# Minibinder design against a Psychrosphaera DUF3019 protein

The target was a DUF3019 domain-containing protein from an unclassified Psychrosphaera, and the sequence used may represent just one of its domains. The binding site consisted mostly of β-strands and their neighbouring loops.

Target sequence: MNRFALIVFLTCFVVNAYGVEKPNVLAISPEMCVTHIGKEHCQLEFNIKVEFQDVTDFCIVIDDPHFVDCFVQTDKLLKRYSLPLTESTYLQIKDKNDELLAAQLLSVAKIKAKKTRPRRNLGWVLF

Starting minibinder, 64 residues: QNYRYEIPIDDDTTLTIKQLDGGHVNIYYSRNGKPLLQMEVDDADDVDDYIEIMEEIVEEFLNQ

Modelled complex:
Amino acid sequence: MNRFALIVFLTCFVVNAYGVEKPNVLAISPEMCVTHIGKEHCQLEFNIKVEFQDVTDFCIVIDDPHFVDCFVQTDKLLKRYSLPLTESTYLQIKDKNDELLAAQLLSVAKIKAKKTRPRRNLGWVLF
Amino acid sequence: QNYRYEIPIDDDTTLTIKQLDGGHVNIYYSRNGKPLLQMEVDDADDVDDYIEIMEEIVEEFLNQ
Repeated sequence: MNRFALIVFLTCFVVNAYGVEKPNVLAISPEMCVTHIGKEHCQLEFNIKVEFQDVTDFCIVIDDPHFVDCFVQTDKLLKRYSLPLTESTYLQIKDKNDELLAAQLLSVAKIKAKKTRPRRNLGWVLF
Repeated sequence: QNYRYEIPIDDDTTLTIKQLDGGHVNIYYSRNGKPLLQMEVDDADDVDDYIEIMEEIVEEFLNQ
């Protein structure tokens, strides 16, 4: 094997090792869901935008709630989801080999139950 | 989801009220046309109380 064949061989290994493409755009709106402490989950309705430089096979993955939606040969995606979130969790973009390409936090906040304000007796009871 | 209306609360800030099936209500807090937060409520009777809470949560989120 002469020197030039070794150089070409090493270049091929480097290209294969770095062939994972990350998305140019990952945008989620809204990213935050607010509900009351007494609720089991917050049903977040969101739009997601994913763009790659070139067509890519990828999945949108959430571990809890369990959610997977996969796409083949896609470079631009705009999609709407509605998911029941119990706690803040990452929305993940993974490739066909289950490798993480990108992630965005989806946040859940729980507030105390709305205080019941005493209804004022209107002092204007007219007779 | 047949009932949806918007309430401008500032030059750059809008609430969107969306009634869902079953009588549940979602409030979307948007700045410059971008929804930042969704809040679930049982009814929208006291929107003013929710505005202050939503603004506090959004400011805390943006300052992280």

Nothing here was measured: all structures were modelled, and every statement about binding rests on a computed assessment of the interface.

In the starting model, the binder's fourth strand paired with the target strand carrying M32 and V34, while its helix lay against target M32, V34 and I111. Salt bridges joined binder K18, D42 and D49 to target E45, K39 and R117, respectively. A script chose the replacements, and each variant was compared with its parent, the best design up to that point.

## The paired strand and its surroundings

The first variant carried E40->H in the binder's fourth strand. Besides pairing its backbone with target V34, E40 had hydrogen-bonded to target T35 and the backbone of Q43, and rested against C42 and Q43. Predicted affinity was lower. Histidine kept the pairing and packing, but bonded to T35 only through the backbone and lost the bond to Q43, which binder N26 picked up. The ring was probably a poor substitute for a flexible carboxylate among these polar groups.

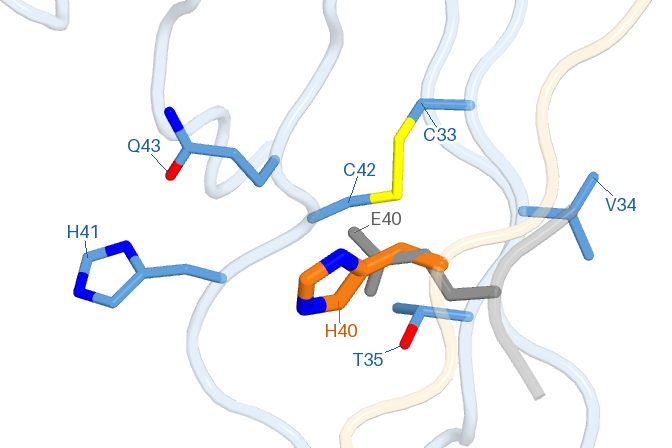
E40->H with target V34, T35, C42 and Q43, showing the old side chain in gray, the new one in orange and target residues in blue. The close-ups each come from a single predicted structure, whose polar contacts are dashed; only those that persist from model to model count as bonds in the text.

L36->F and F61->H were tried together. Binder L36 had only grazed target P30, E31 and M32, while F61, on the helix, had packed against M32. Predicted binding was essentially unchanged, and the parent was kept. In a shifted pose, F36 formed backbone hydrogen bonds with target E31 and M32, and H61 still lay on M32. Binder K18 and Y28 lost their polar links to target E45, so gains and losses may have cancelled.

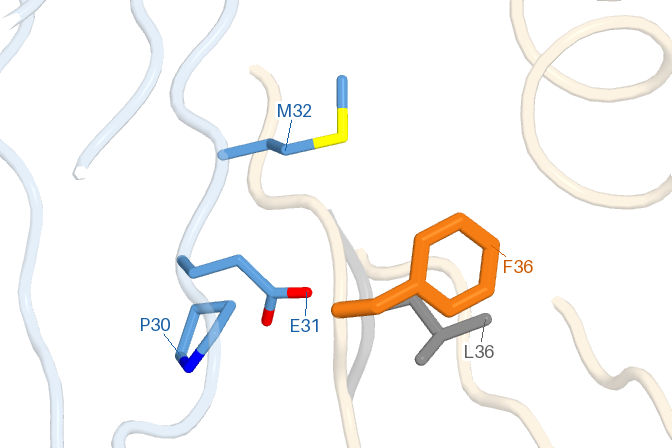
L36->F beside target P30, E31 and M32.

Another variant combined Y28->R with L37->V. Binder Y28 had leaned on target P30 and hydrogen-bonded to E45, and L37 had covered target M32 and V34. The pair was predicted to diminish binding sharply. R28 stayed on P30 without bonding to E45, the shorter V37 no longer reached V34, and binder E40 lost its hold on target T35 and C42. Both polar and hydrophobic losses plausibly mattered, though neither replacement was tested alone.

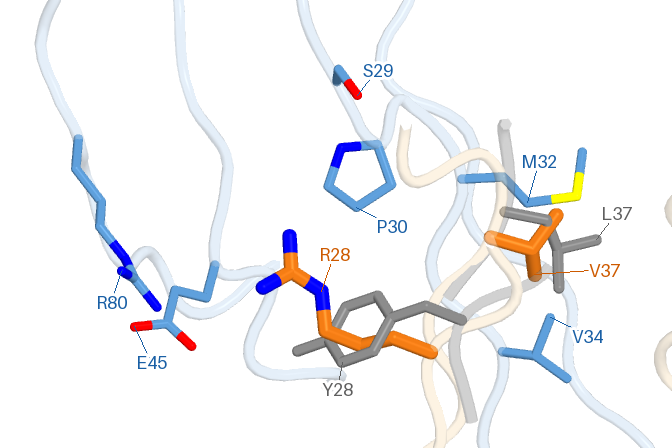
L37->V and Y28->R with target P30, M32, V34 and E45.

E40->K reversed the charge of the binder residue that had engaged target V34, T35, C42 and Q43. Predicted affinity fell steeply, and the complex could not be modelled with confidence. Lysine cannot accept hydrogen bonds with its side chain as glutamate does, and its positive charge may have been unwelcome near target K39.

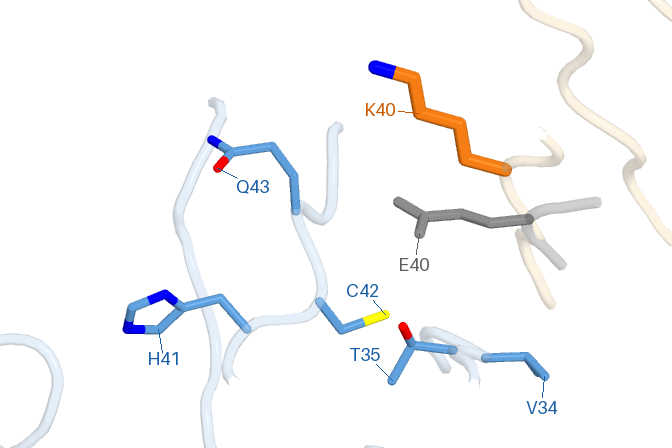
E40->K with target V34, T35, H41, C42 and Q43.

## Helix position 50 and the end of the strand

Y50->W enlarged a binder helix residue that had made only glancing contact with target H36 and K114. This was predicted to be severely damaging. Tryptophan did pack against target H36 and I111, so the contacts alone did not explain the loss. Its bulk may have been awkward to accommodate.

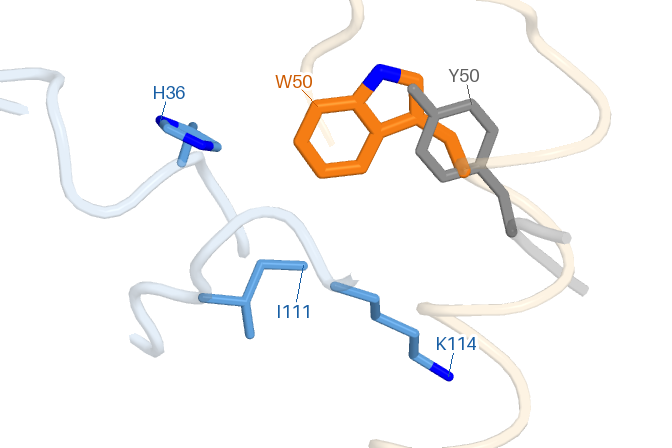
Y50->W near target H36, I111 and K114.

E40->S came with D42->G, altering both the binder glutamate bonded to target T35 and the loop aspartate that had formed a salt bridge with target K39. The variant had much lower predicted affinity. S40 retained the backbone pairing and a bond to the Q43 backbone, but held T35 only through a backbone bond, and G42 made no lasting contact. The pose moved, and binder M39 came off target V34. Removing both acidic side chains probably loosened this end of the interface.

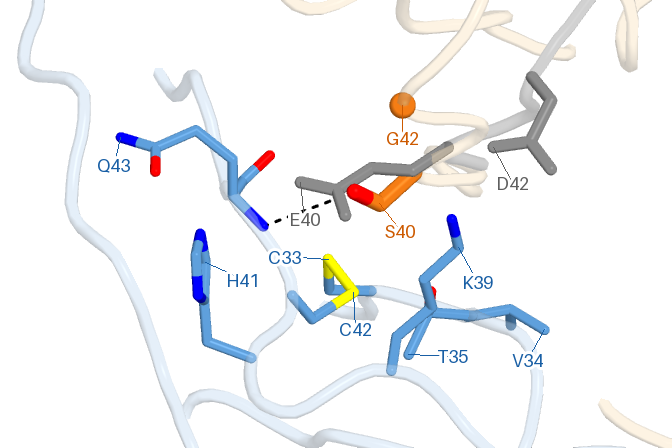
E40->S and D42->G with target V34, T35, K39, C42 and Q43.

Y50->N put a small amide in place of the binder tyrosine that had brushed target H36 and K114. The replacement was predicted to diminish binding. Asparagine had no stable contact with the target, suggesting that the ring had contributed something, whether by lightly covering the target or by supporting the binder's own structure.

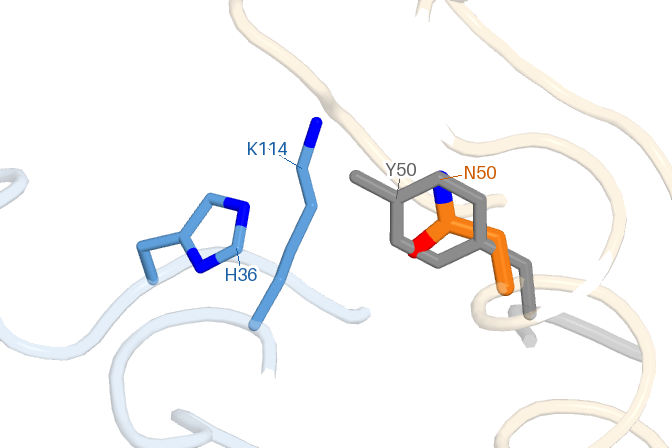
Y50->N near target H36 and K114.

E40->V and Y50->H were then combined, replacing the binder glutamate that engaged target T35, C42 and Q43 and the tyrosine at the edge of target H36. Predicted affinity was far below the parent's. V40 kept only the backbone pairing with target V34, whereas H50 packed on and hydrogen-bonded to H36 and also bonded to the A113 backbone. The lost glutamate contacts were the likelier cause, although this variant could not separate the two replacements.

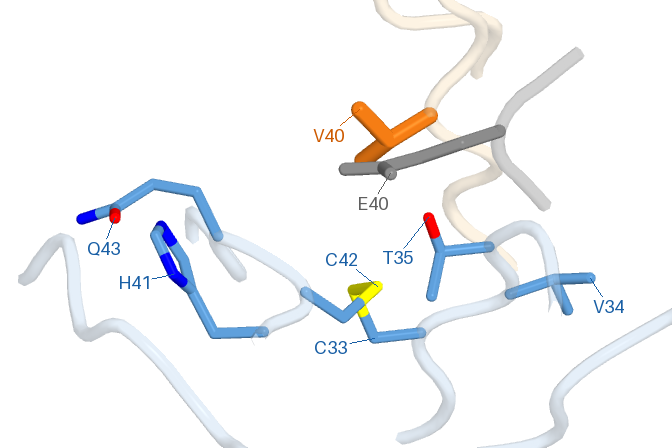
E40->V with target V34, T35, C42 and Q43.

## Around target P30 and M32

L62->F changed a residue near the end of the binder helix that had made no persistent contact with the target. It was predicted to boost binding, and this variant became the parent. F62 packed against target E31 and M32, and binder M39 gained contact with target I111. The larger ring probably spanned a gap that leucine had left, adding cover to the hydrophobic M32 side chain.

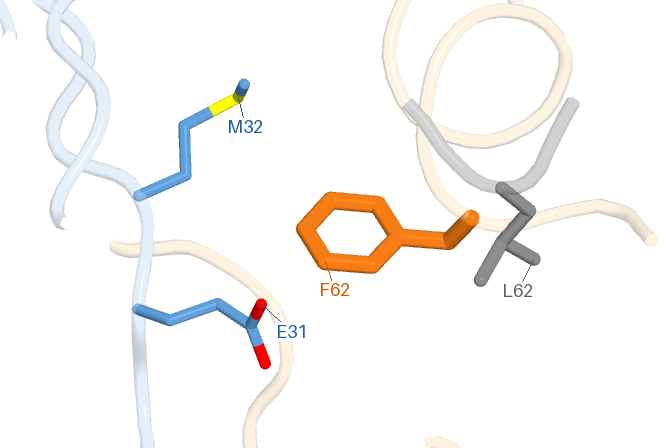
L62->F beside target E31 and M32, with the old binder superimposed on the new pose.

P35->V and L37->R both fell in the binder's fourth strand. P35 had packed on target P30 and made a backbone hydrogen bond to S29, while L37 had lain over target M32 and V34. Together they were predicted to be highly damaging, and no reliable pose emerged. Forcing a charged arginine onto a hydrophobic patch was a plausible cause, but a contribution from V35 could not be excluded.

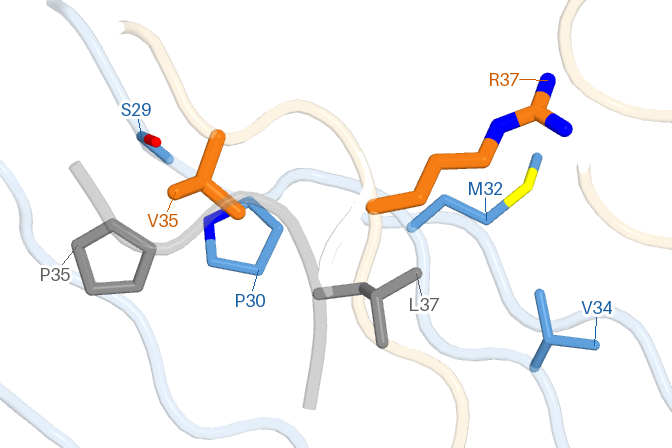
L37->R and P35->V with target S29, P30, M32 and V34.

The next variant paired P35->T with M39->L. Binder P35 had contacted target S29 and P30, and M39 had packed on target V34 and I111. Predicted affinity was higher, so both replacements were carried forward. Binder T35 reproduced the proline's contacts, and L39 kept V34 while giving up I111. The contacts offered no clear explanation. Threonine generally suits a strand better than proline, and leucine is less flexible than methionine, but neither could be credited alone.

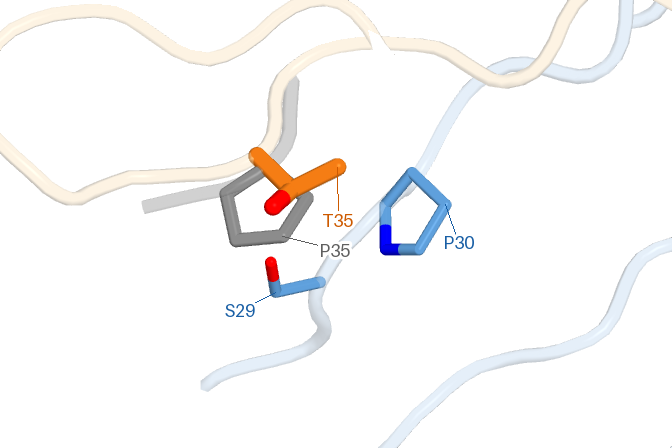
P35->T beside target S29 and P30.

## The helix face and the binder's sheet

F61->D and F62->D exchanged the aromatic rings at the end of the binder helix for acids. In the parent, F61 had packed on target M32, W124 and L126, and F62 on E31 and M32. Predicted affinity dropped heavily. Neither aspartate held a stable contact with the target. Short, charged side chains presumably could not cover this largely hydrophobic surface, and target E31 may have repelled them.

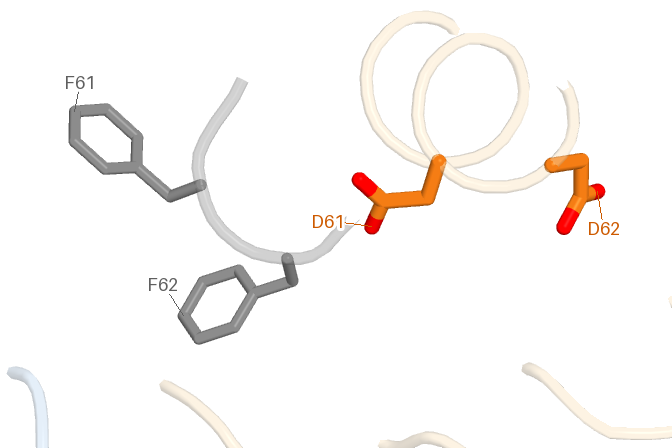
F61->D and F62->D, with the old binder superimposed on the new pose and no target residue near enough to draw.

E40->V reappeared, now with I53->E. Binder E40 had contacted target V34, T35, C42 and Q43, and I53 had packed on target I111 and W124. The combination was predicted to diminish binding greatly. V40 made only backbone bonds, to V34 and T35, and E53 scarcely reached target I111 and K112. The pose shifted, with binder I57, E60 and F61 all leaving W124. The strand and helix contacts appeared to have been disturbed together.

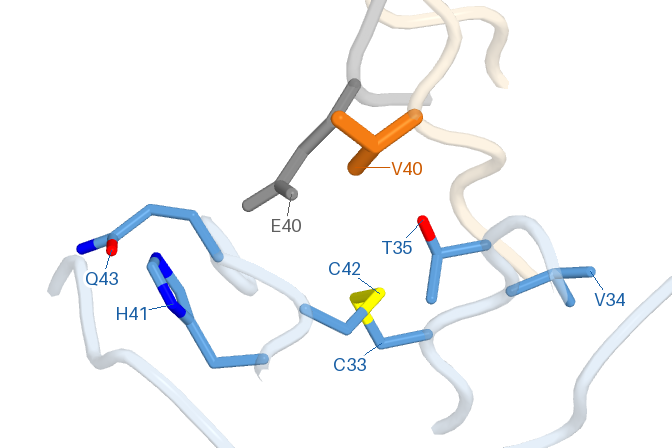
E40->V with target V34, T35, H41, C42 and Q43.

Y50->H was tested alone, in a parent where binder Y50 packed on target I111. It was predicted to be tolerated, with no real gain, and was not kept. H50 traded I111 for packing and a hydrogen bond with target H36. A medium-sized polar ring therefore seemed to suit this position better than tryptophan or asparagine. The result also pointed to E40->V as the main liability in their earlier pairing, although the parent had since changed.

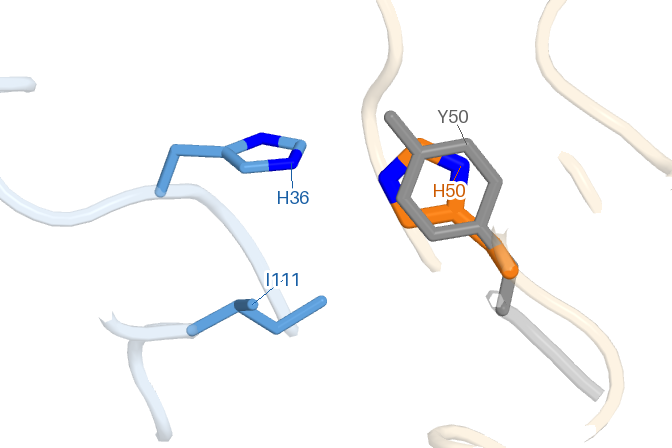
Y50->H with target H36 and I111.

I53->E, also on its own, placed a charge where the binder isoleucine had lain against target I111 and W124. Predicted affinity was lower, though the loss was smaller than with E40->V alongside. E53 packed on target K115 instead, and binder I57 and E60 lost contact with W124. New salt bridges, from binder D46 to target K114 and binder E52 to target R117, apparently did not make up for the lost hydrophobic packing.

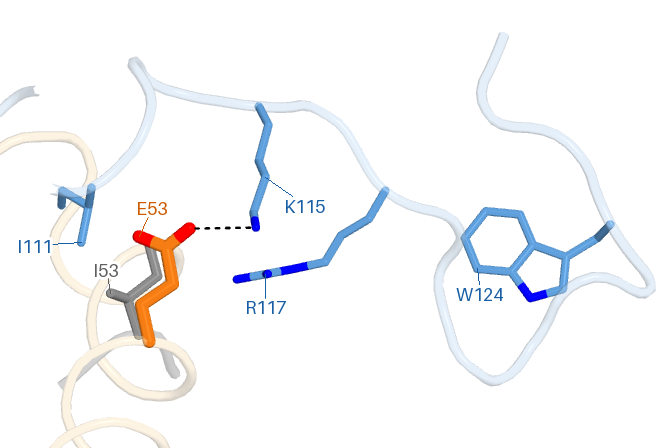
I53->E with target I111, K115, R117 and W124.

V25->A shortened a residue in the binder's third strand that had no regular contact with the target. The replacement was predicted to be advantageous and was kept. A25 did not engage the target either, but binder Y50 gained packing against target H36. The effect was presumably indirect, perhaps a small adjustment in how the helix sat on the binder's sheet.

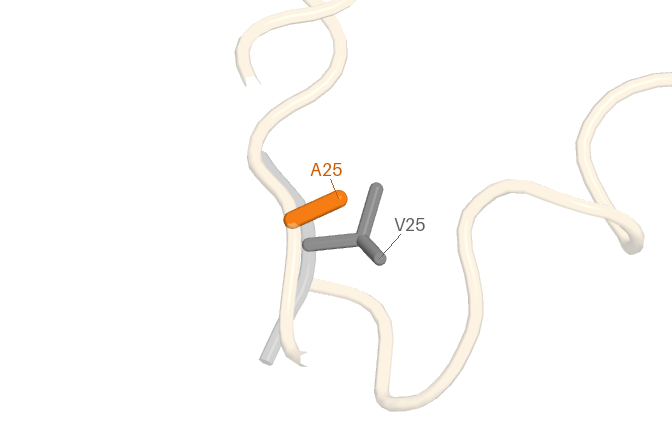
V25->A, with no target residue near enough to draw.

## The complete interface

The best design carried V25->A, P35->T, M39->L and L62->F. Its predicted affinity was much higher than that of the starting design, and its interface was modelled with confidence.

Final sequence: QNYRYEIPIDDDTTLTIKQLDGGHANIYYSRNGKTLLQLEVDDADDVDDYIEIMEEIVEEFFNQ

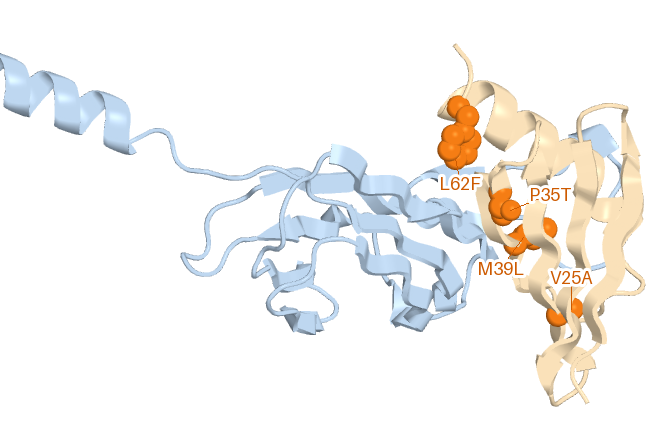
The final complex, with the target in pale blue, the binder in pale orange and side chains that differ from the start as orange spheres.

The predictions favored a binder strand paired with target M32 and V34 through the backbones of Q38 and E40. Glutamate was the preferred side chain at binder position 40, bonding to target T35 and Q43, and every variant that replaced it had lower predicted affinity. Around the strand, the best model retained binder Y28 and K18 at target E45 and binder D42 at target K39, though their individual value was not isolated.

Hydrophobic cover was the other predicted preference: binder L37 and L39 over the target's M32 and V34 patch, I53 and I57 against the surface around I111 and W124, and aromatic rings at 61 and 62 around M32. Position 50 suited tyrosine or histidine near target H36, and position 25 favored alanine over valine. The predictions argued against tryptophan or asparagine at 50 and against charge at 53 or, on the evidence of paired replacements, at 37, 61 and 62.